Editing a nanobody against a Helicobacter carrier domain

The serine in this target's Asp-Ser-Leu motif is its signature: in carrier proteins, that is where the phosphopantetheine arm is attached. The target is a carrier domain-containing protein from Helicobacter, and the binder is a nanobody, a single antibody domain that reaches its target mainly through three loops, the CDRs.

Target sequence: MEKIYKKLQDILELDVINDKDLLEDFEDWDSLSIITLITFLDKEYGIVLYTNEIKSAKTVGDLVALIQKKR
Starting nanobody: QVQLQESGGGLVQAGGSLRLSCAVSGIIFSDYLMYWYRQAPGKQRELVAIILRDGDAGYADSAKGRFTISRDNTKNTVYLQMDNLKPEDTAVYYCNAQRQGGEYWGQGTQVTVSS

Here is the predicted structure of the unmutated complex.
């Protein structure tokens, strides 16, 4: 899971993120960022996620839990 | 043998349009994420667009509003529709296919936009 947090930090250009952070509050949480995350998860873990699934997550923690559920 | 074969490049005047195609064989095309990259002389290769297996697409800022990526899984082909072309779009455009355990590149097609 540490790679997933690291990738989120890279995508969002943040030094620190917390599970309770709202994704919509991040300026860099846009459609390219979402698709970049989807392609990373596919390449690294073989996890297949779609844009609508990612958008259903409200917090960083919700997103990480969604990803773990697909592993 | 995996092949990614780009076509549709050429010389076009500024403001014009081109449609690039990338025909794919030797893989299960519907399993792959498809990308367009470009590389101008003396510059690093840069992402232009991504299309997911289900057709959702993402674009680099330089392409937004002007370029459209699409795929046809029945023809094993990914497309890049390029509208309102500018001289700065001049580059070799590369098709790329990716999934876990596999990445393949086309040989590229030249796009030249004259002012």
């Amino acid at each position: 899971m540490e790679k997933i947090y690291k990738k989120l930090q890279d995508i969002l250009e943040l030094d620190v993120i917390n599970d309770k952070d709202l994704l919509e509050d991040f300026e860099d949480w846009d459609s390219l960022s979402i698709i970049t995350l989807i392609t990373f998860l596919d390449k690294e873990y073989g996890i297949v996620l779609y844009t609508n699934e990612i958008k259903s997550a409200k917090t960083v923690g919700d997103l990480v839990a969604l990803i773990q559920k697909k592993r | 043998q995996v092949q990614l074969q780009e076509s549709g490049g050429g010389l076009v005047q500024a403001g014009g349009s081109l449609r690039l195609s990338c025909a794919v064989s030797g893989i299960i095309f519907s399993d792959y994420l498809m990308y367009w990259y470009r590389q101008a002389p003396g510059k690093q290769r840069e992402l232009v667009a991504i299309i997911l297996r289900d057709g959702d697409a993402g674009y680099a800022d330089s392409a937004k509003g002007r370029f459209t990526i699409s795929r046809d899984n029945t023809k094993n082909t990914v497309y890049l529709q390029m509208d309102n072309l500018k001289p700065e779009d001049t580059a070799v455009y590369y098709c790329n296919a990716q999934r876990q355990g596999g990445e393949y590149w086309g040989q590229g097609t030249q796009v030249t936009v004259s002012s």

Residues are numbered sequentially along each chain, so the nanobody numbers do not follow an antibody scheme. The target's signature serine is Ser31. Near it, helices display greasy side chains such as Leu32, Ile35 and Ile38, then a charged stretch, Asp42, Lys43 and Glu44. A loop beyond them carries Tyr50, a large aromatic residue. The protein as a whole has more acidic than basic residues.

Structures and binding effects alike are computed by a model, not measured in a laboratory. The model cannot place the starting nanobody on the target with any confidence, so at first there are no contacts to reason from. Each mutant is compared with the reference, meaning the best design so far.

The first mutant carries A57P, which puts a rigid proline in place of a small alanine in the nanobody's second CDR. The substitution is predicted to be harmless, but it brings no gain, so the starting design remains the reference. Neither version is placed confidently, and the contacts cannot say more. The loop may simply accommodate proline's stiffness at this point.

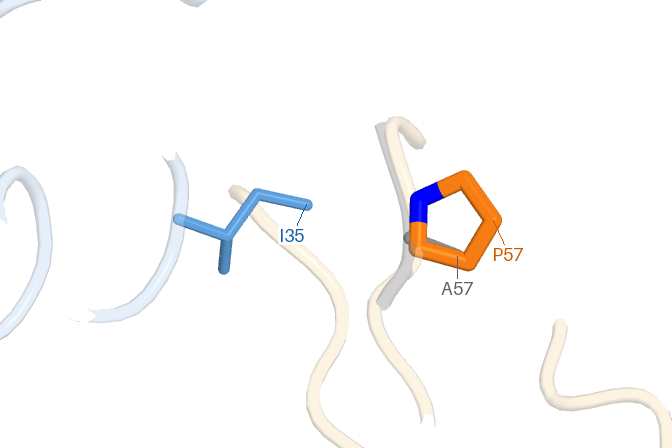
The A57P substitution, with the old side chain in gray, the new one in orange and the target's Ile35 in blue. These views use one predicted model apiece and draw its polar contacts as dashes; the text goes by what most predictions agree on, which may be fewer bonds.

Q100R moves to the third CDR and exchanges a neutral, polar glutamine for a longer, positively charged arginine. Predicted binding is weaker, and the reference does not change. The pose is still uncertain, so no contact accounts for the drop; the extra length of arginine is one possible reason.

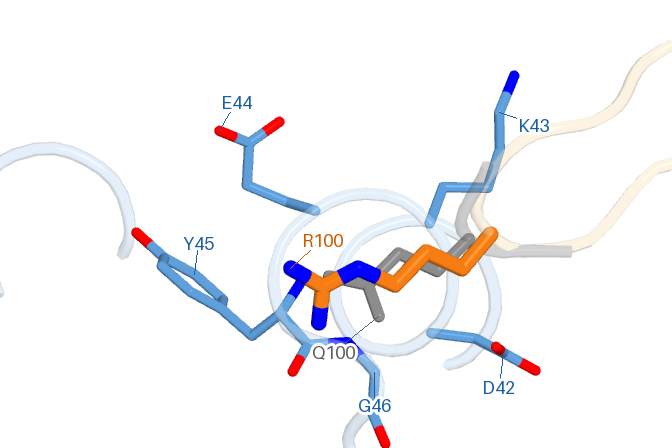
The Q100R substitution near the target's Asp42, Lys43, Glu44, Tyr45 and Gly46.

L52F returns to the second CDR, replacing a flexible, greasy leucine with a bulkier, flat phenylalanine. This one is predicted to be harmful and is set aside. Both side chains are hydrophobic, so a loss of greasiness is an unlikely cause. Size or shape is a better guess, though without a trustworthy pose it stays a guess.

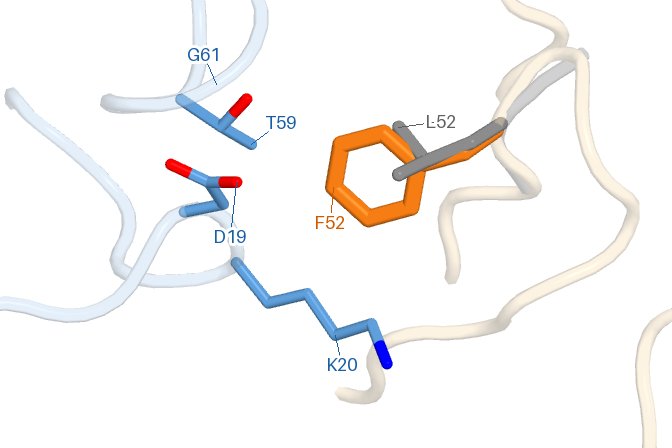
The L52F substitution, with the old binder laid onto the new pose, near the target's Asp19, Lys20, Thr59 and Gly61.

In the G58M mutant, a glycine of the second CDR, which has no side chain at all, becomes a long methionine. The change is predicted to be damaging, and the starting design stays in place. The model gives no dependable contacts before or after. Methionine adds a good deal of bulk where there was none, which may be more than this spot can take.

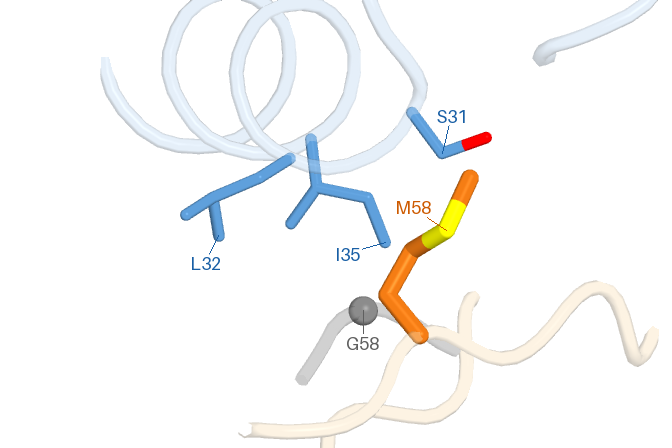
The G58M substitution near the target's Ser31, Leu32 and Ile35.

R99K, in the third CDR, trades one positively charged side chain for another, arginine for lysine. Predicted binding is essentially unchanged, so the reference is kept. The contacts are unresolved, but the result is what one might expect if the positive charge matters more here than the exact group carrying it.

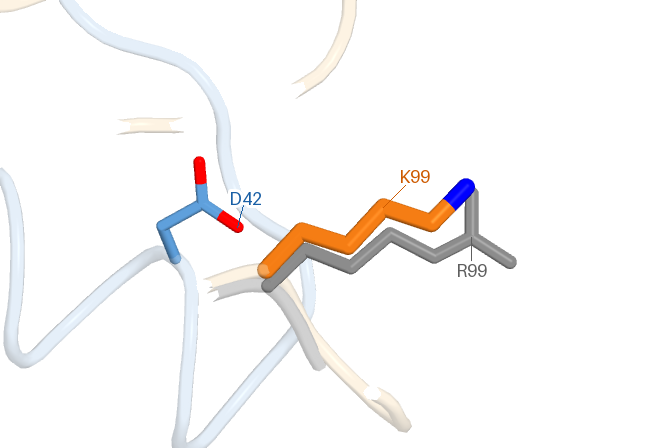
The R99K substitution near the target's Asp42.

D56G strips the second CDR's aspartate down to glycine, removing both the negative charge and the side chain. It is predicted to be tolerated, with no real difference from the reference, which stands. If Asp56 does useful work in the starting design, the model does not show it: there is no confident pose in which to see such a contact.

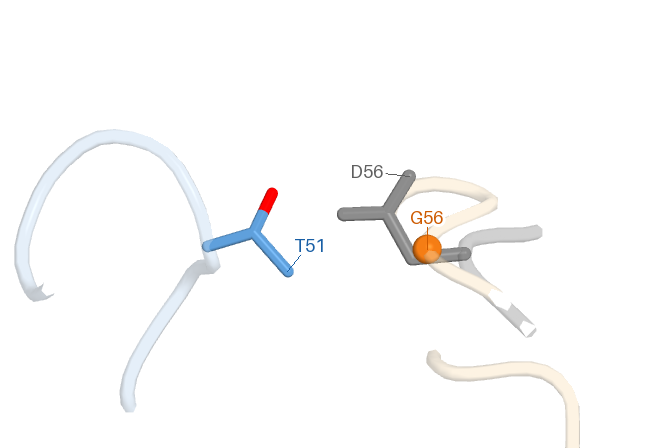
The D56G substitution near the target's Thr51.

Y59F, at the end of the same loop, removes only the hydroxyl group of a tyrosine and leaves its aromatic ring. The outcome is neutral, and the mutant is not carried forward. The natural inference is that the hydroxyl contributes little, although the uncertain pose cannot confirm it.

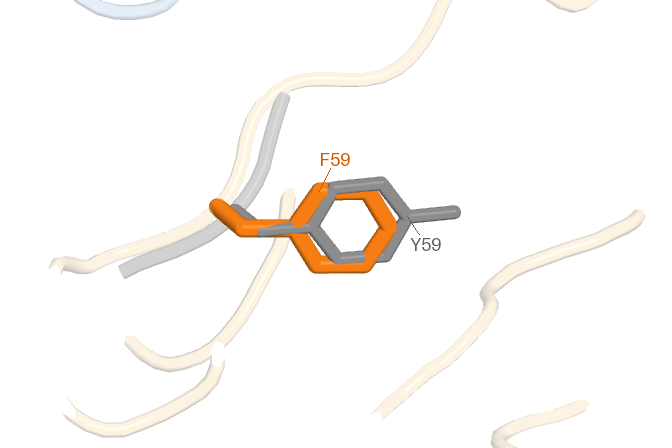
The Y59F substitution, with no target residue close enough to be drawn.

D54L replaces a charged aspartate in the second CDR with a greasy leucine. Predicted binding is about the same, and the starting design is still the one to beat. Something does change in the model, however: Leu54 now rests against the target's Tyr50, whereas Asp54 had no dependable contact. A greasy side chain beside an aromatic ring is reasonable chemistry, but here the contact comes without a predicted gain.

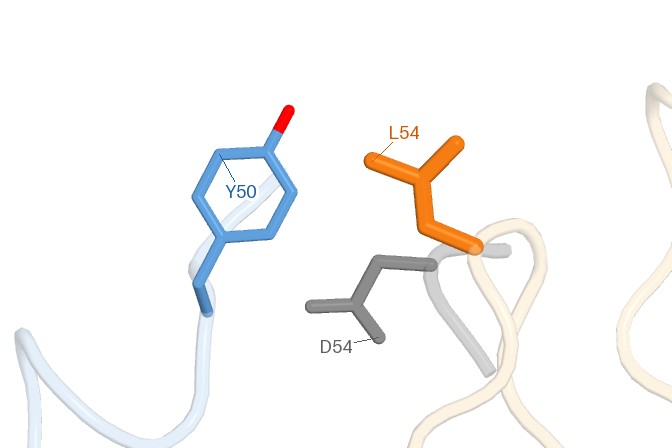
The D54L substitution near the target's Tyr50.

R53Y, one position earlier, gives up arginine's positive charge for a tyrosine's aromatic ring. Predicted binding is weaker, and the substitution is dropped. The model offers no reliable contacts for either residue. Since the target is acidic overall, losing a positive charge is a plausible part of the cost.

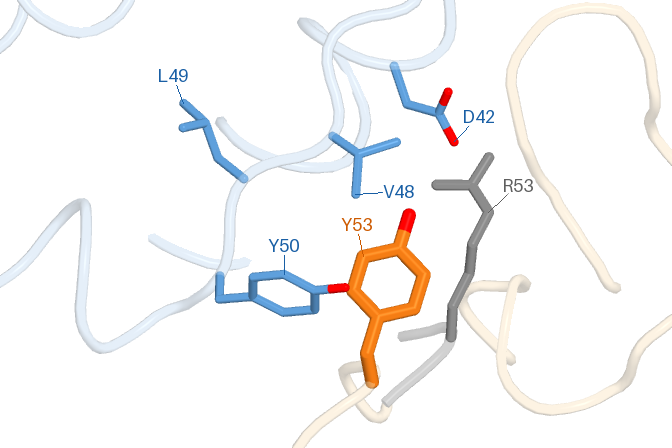
The R53Y substitution near the target's Asp42, Val48, Leu49 and Tyr50.

D54N revisits position 54, this time swapping aspartate for asparagine, which is almost the same size and still polar but has no charge. It is predicted to be helpful, and this mutant becomes the new reference. Asn54 sits against the target's Tyr50, as Leu54 did. Leucine removed the charge too, without a gain, so losing the charge is not the whole story; being neutral and polar together may be what suits this spot.

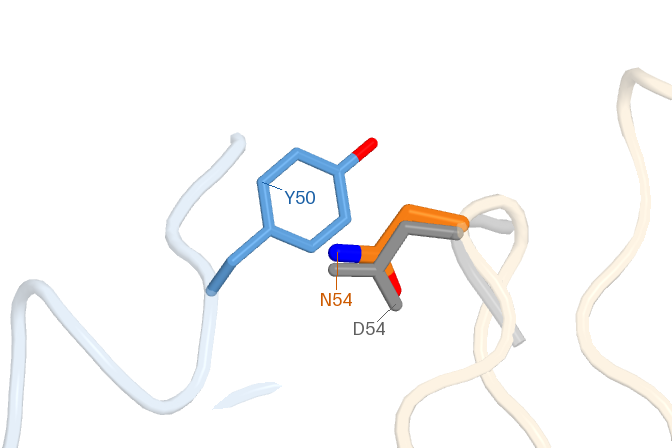
The D54N substitution near the target's Tyr50.

D56Q is built on that new reference and turns the aspartate at 56 into a longer, uncharged glutamine. The effect is predicted to be severely damaging, and the reference holds. In the reference, the side chain of Asp56 hydrogen-bonds to the target's Thr51, both to its backbone and to its side chain, and lies against it as well. With Gln56 the model loses its confident placement altogether. Glutamine can also form hydrogen bonds, so its greater length or its missing charge may be the problem.

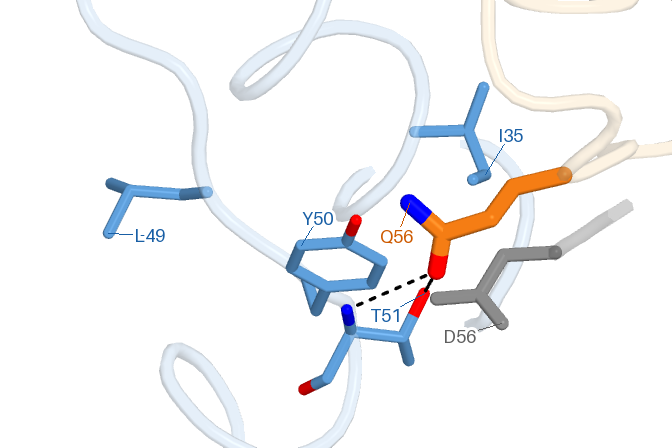
The D56Q substitution near the target's Ile35, Leu49, Tyr50 and Thr51.

Y59K replaces the tyrosine at 59 with a lysine, exchanging an aromatic ring for a flexible, positively charged chain. Predicted binding is weaker, and the mutant goes no further. The direct contact hardly differs, since both residues only graze the target's Leu32. Elsewhere, the nanobody's Leu52 loses its contact with Tyr50. The earlier phenylalanine kept the ring and did no harm, so the ring itself may be what matters here.

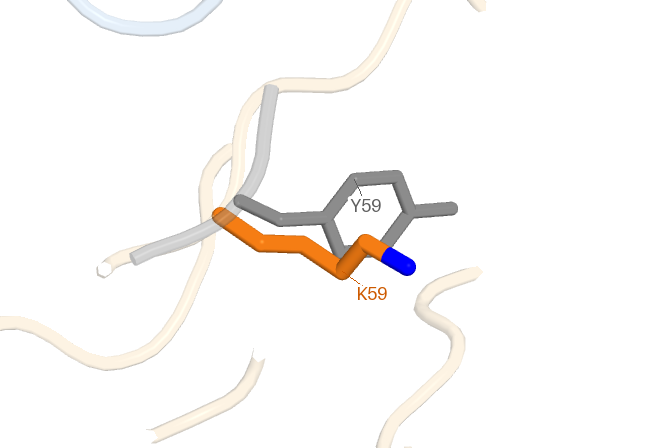
The Y59K substitution, with no target residue close enough to be drawn.

L33F is a change in the first CDR, from leucine to the larger, aromatic phenylalanine. It is predicted to be neutral, and the reference stays as it was. Both side chains rest against the target's Thr39 and Asp42. Around them, Ile50 picks up a contact with Leu32, while Leu52 lets go of Tyr50 and Asp56 loses its hydrogen bond to the backbone of Thr51. These gains and losses may roughly cancel.

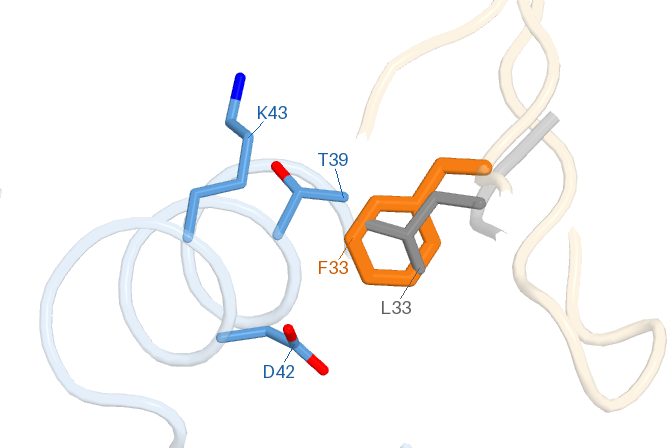
The L33F substitution near the target's Thr39, Asp42 and Lys43.

L33I keeps position 33 greasy and the same size, but isoleucine branches closer to the backbone than leucine does. Predicted binding is much stronger, and this mutant is the new reference. Ile33 touches the same two residues as before, Thr39 and Asp42, so the difference shows up in the third CDR. There, the backbone of Gln100 hydrogen-bonds to Asp42, Gln100 also lies against Gly46, and Glu103 forms a salt bridge with the target's Lys43. Gln98 gives up its own contact with Lys43. Isoleucine's shape may let the third CDR settle better, though the contacts do not show how.

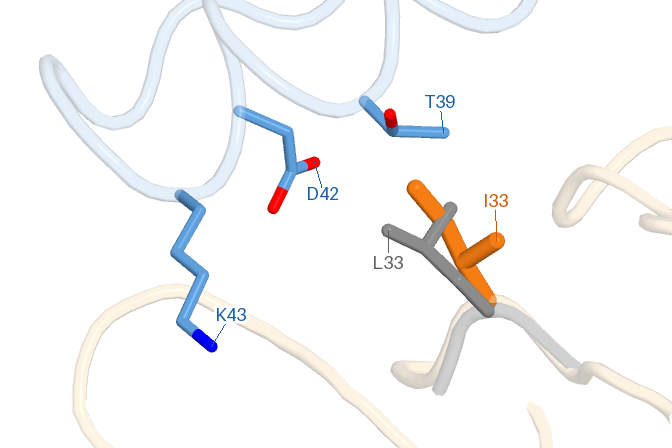
The L33I substitution near the target's Thr39, Asp42 and Lys43.

G58A adds a single methyl group at position 58 of the second CDR. The substitution is predicted to be advantageous, and it is carried forward as the reference. Glycine only brushed the target's Leu32 and Ile35, whereas Ala58 sits firmly against both. A small greasy group beside two greasy residues is a sensible match, and it adds far less bulk than the methionine tried earlier.

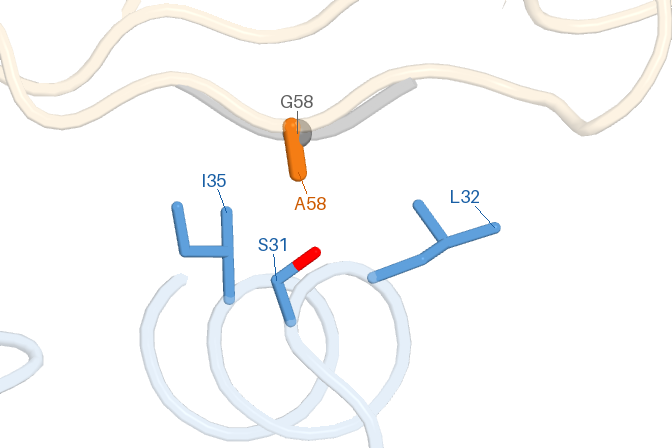
The G58A substitution near the target's Ser31, Leu32 and Ile35.

A58P takes the new alanine and replaces it with proline, whose ring is bulkier and restricts the backbone. This is predicted to be highly damaging, and the reference is retained. The contacts of Ala58 with Leu32 and Ile35 disappear, along with any confident placement of the nanobody. Proline is greasy too, so its rigidity or its extra size is the likelier culprit.

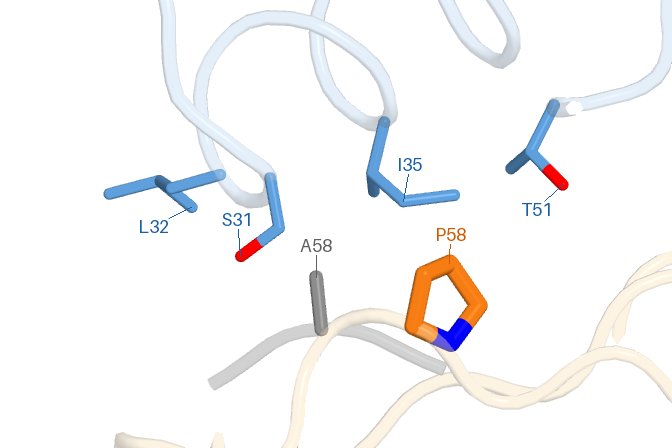
The A58P substitution near the target's Ser31, Leu32, Ile35 and Thr51.

R99Q neutralizes the arginine at 99 in the third CDR, leaving a polar glutamine. Predicted binding is weaker, and the substitution is not kept. Arg99 makes only light contact with the target's Asp42 and Lys43, and Gln99 keeps just the touch on Asp42. The hydrogen bond from the backbone of Gln100 to Asp42 is lost, as is Ile50's contact with Thr39. Losing a positive charge next to an acidic residue fits this result, and also fits the harmless change to lysine.

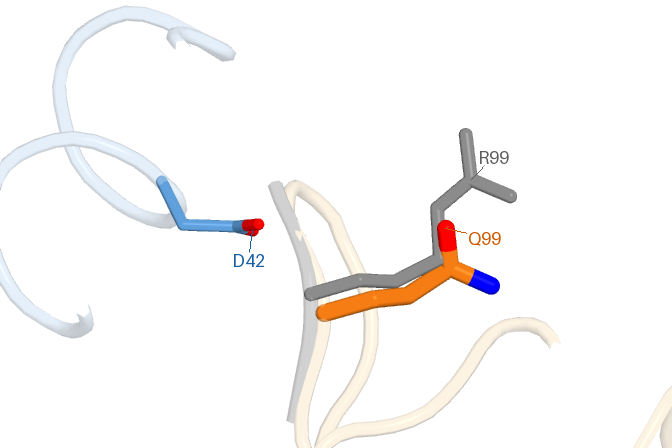
The R99Q substitution near the target's Asp42.

N54D puts the original aspartate back at position 54, now in the improved nanobody. The reversal is predicted to be strongly harmful, and the reference is unchanged. Asp54 still touches Tyr50, so that contact cannot explain the fall. Other contacts go: Ile50 with Thr39, Leu52 with Tyr50, and the hydrogen bond from Asp56 to the backbone of Thr51. Asparagine and aspartate differ mainly in charge, so the added negative charge is the likely cause.

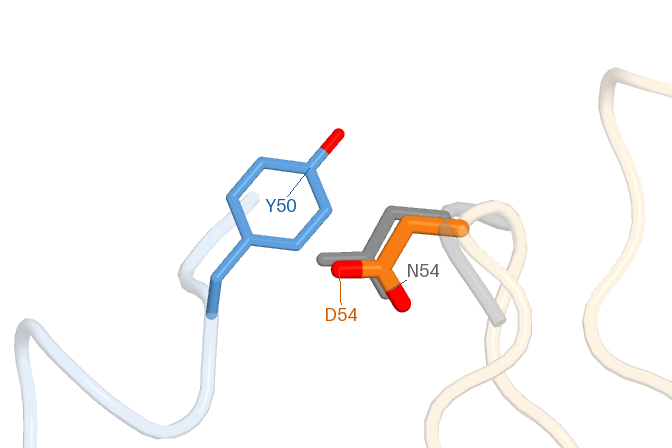
The N54D substitution near the target's Tyr50.

The best design overall is therefore the G58A mutant, which differs from the start by L33I, D54N and G58A. Its predicted binding is far stronger than the starting nanobody's, and the model now places it with confidence.

Final nanobody: QVQLQESGGGLVQAGGSLRLSCAVSGIIFSDYIMYWYRQAPGKQRELVAIILRNGDAAYADSAKGRFTISRDNTKNTVYLQMDNLKPEDTAVYYCNAQRQGGEYWGQGTQVTVSS

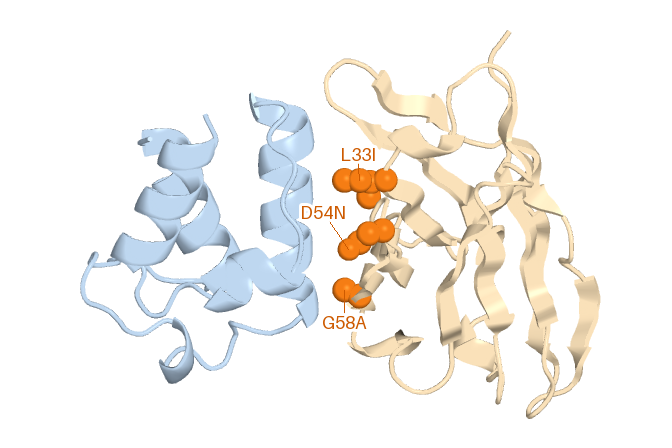
The whole final complex, with the target in pale blue, the binder in pale orange and the side chains that differ from the start shown as orange spheres.

What does this target want from a binder? The predictions favor a greasy center with well-placed polar and charged contacts around it. In the final model, the nanobody's Ile50 and Leu52 cover the target's Ile35, with Ile50 also touching Thr39 and Leu52 reaching Ile38 and Tyr50. Tyr35 adds a contact with Thr39. Leucine looks better than phenylalanine at 52, although that comparison was made before there was a confident pose. Position 33 favors isoleucine over either leucine or phenylalanine, and position 58 favors something small and greasy: alanine does better than glycine, while methionine and proline both do worse.

Charge needs to match its surroundings. Arg53 forms a salt bridge with the target's Asp42, and tyrosine there is predicted to be worse. Position 99 appears to want a positive charge, as arginine or lysine. Glu103 pairs with Lys43, but no substitution tests it. Position 54, facing Tyr50, favors neutral, polar asparagine; aspartate is clearly disfavored, and leucine showed no gain over it in the starting design.

At position 56, aspartate is the best-supported choice because it bonds with Thr51, and glutamine is predicted to be very costly. Some doubt remains, since glycine was harmless in the unplaced starting design. Position 59 favors an aromatic ring over lysine. Gln100 is worth keeping: its backbone bonds with Asp42, its side chain has room beside Lys43 and Gly46, and arginine is predicted to be worse. The things to avoid, then, are bulk or rigidity at 58, a negative charge at 54, and the loss of positive charge at 53 or 99.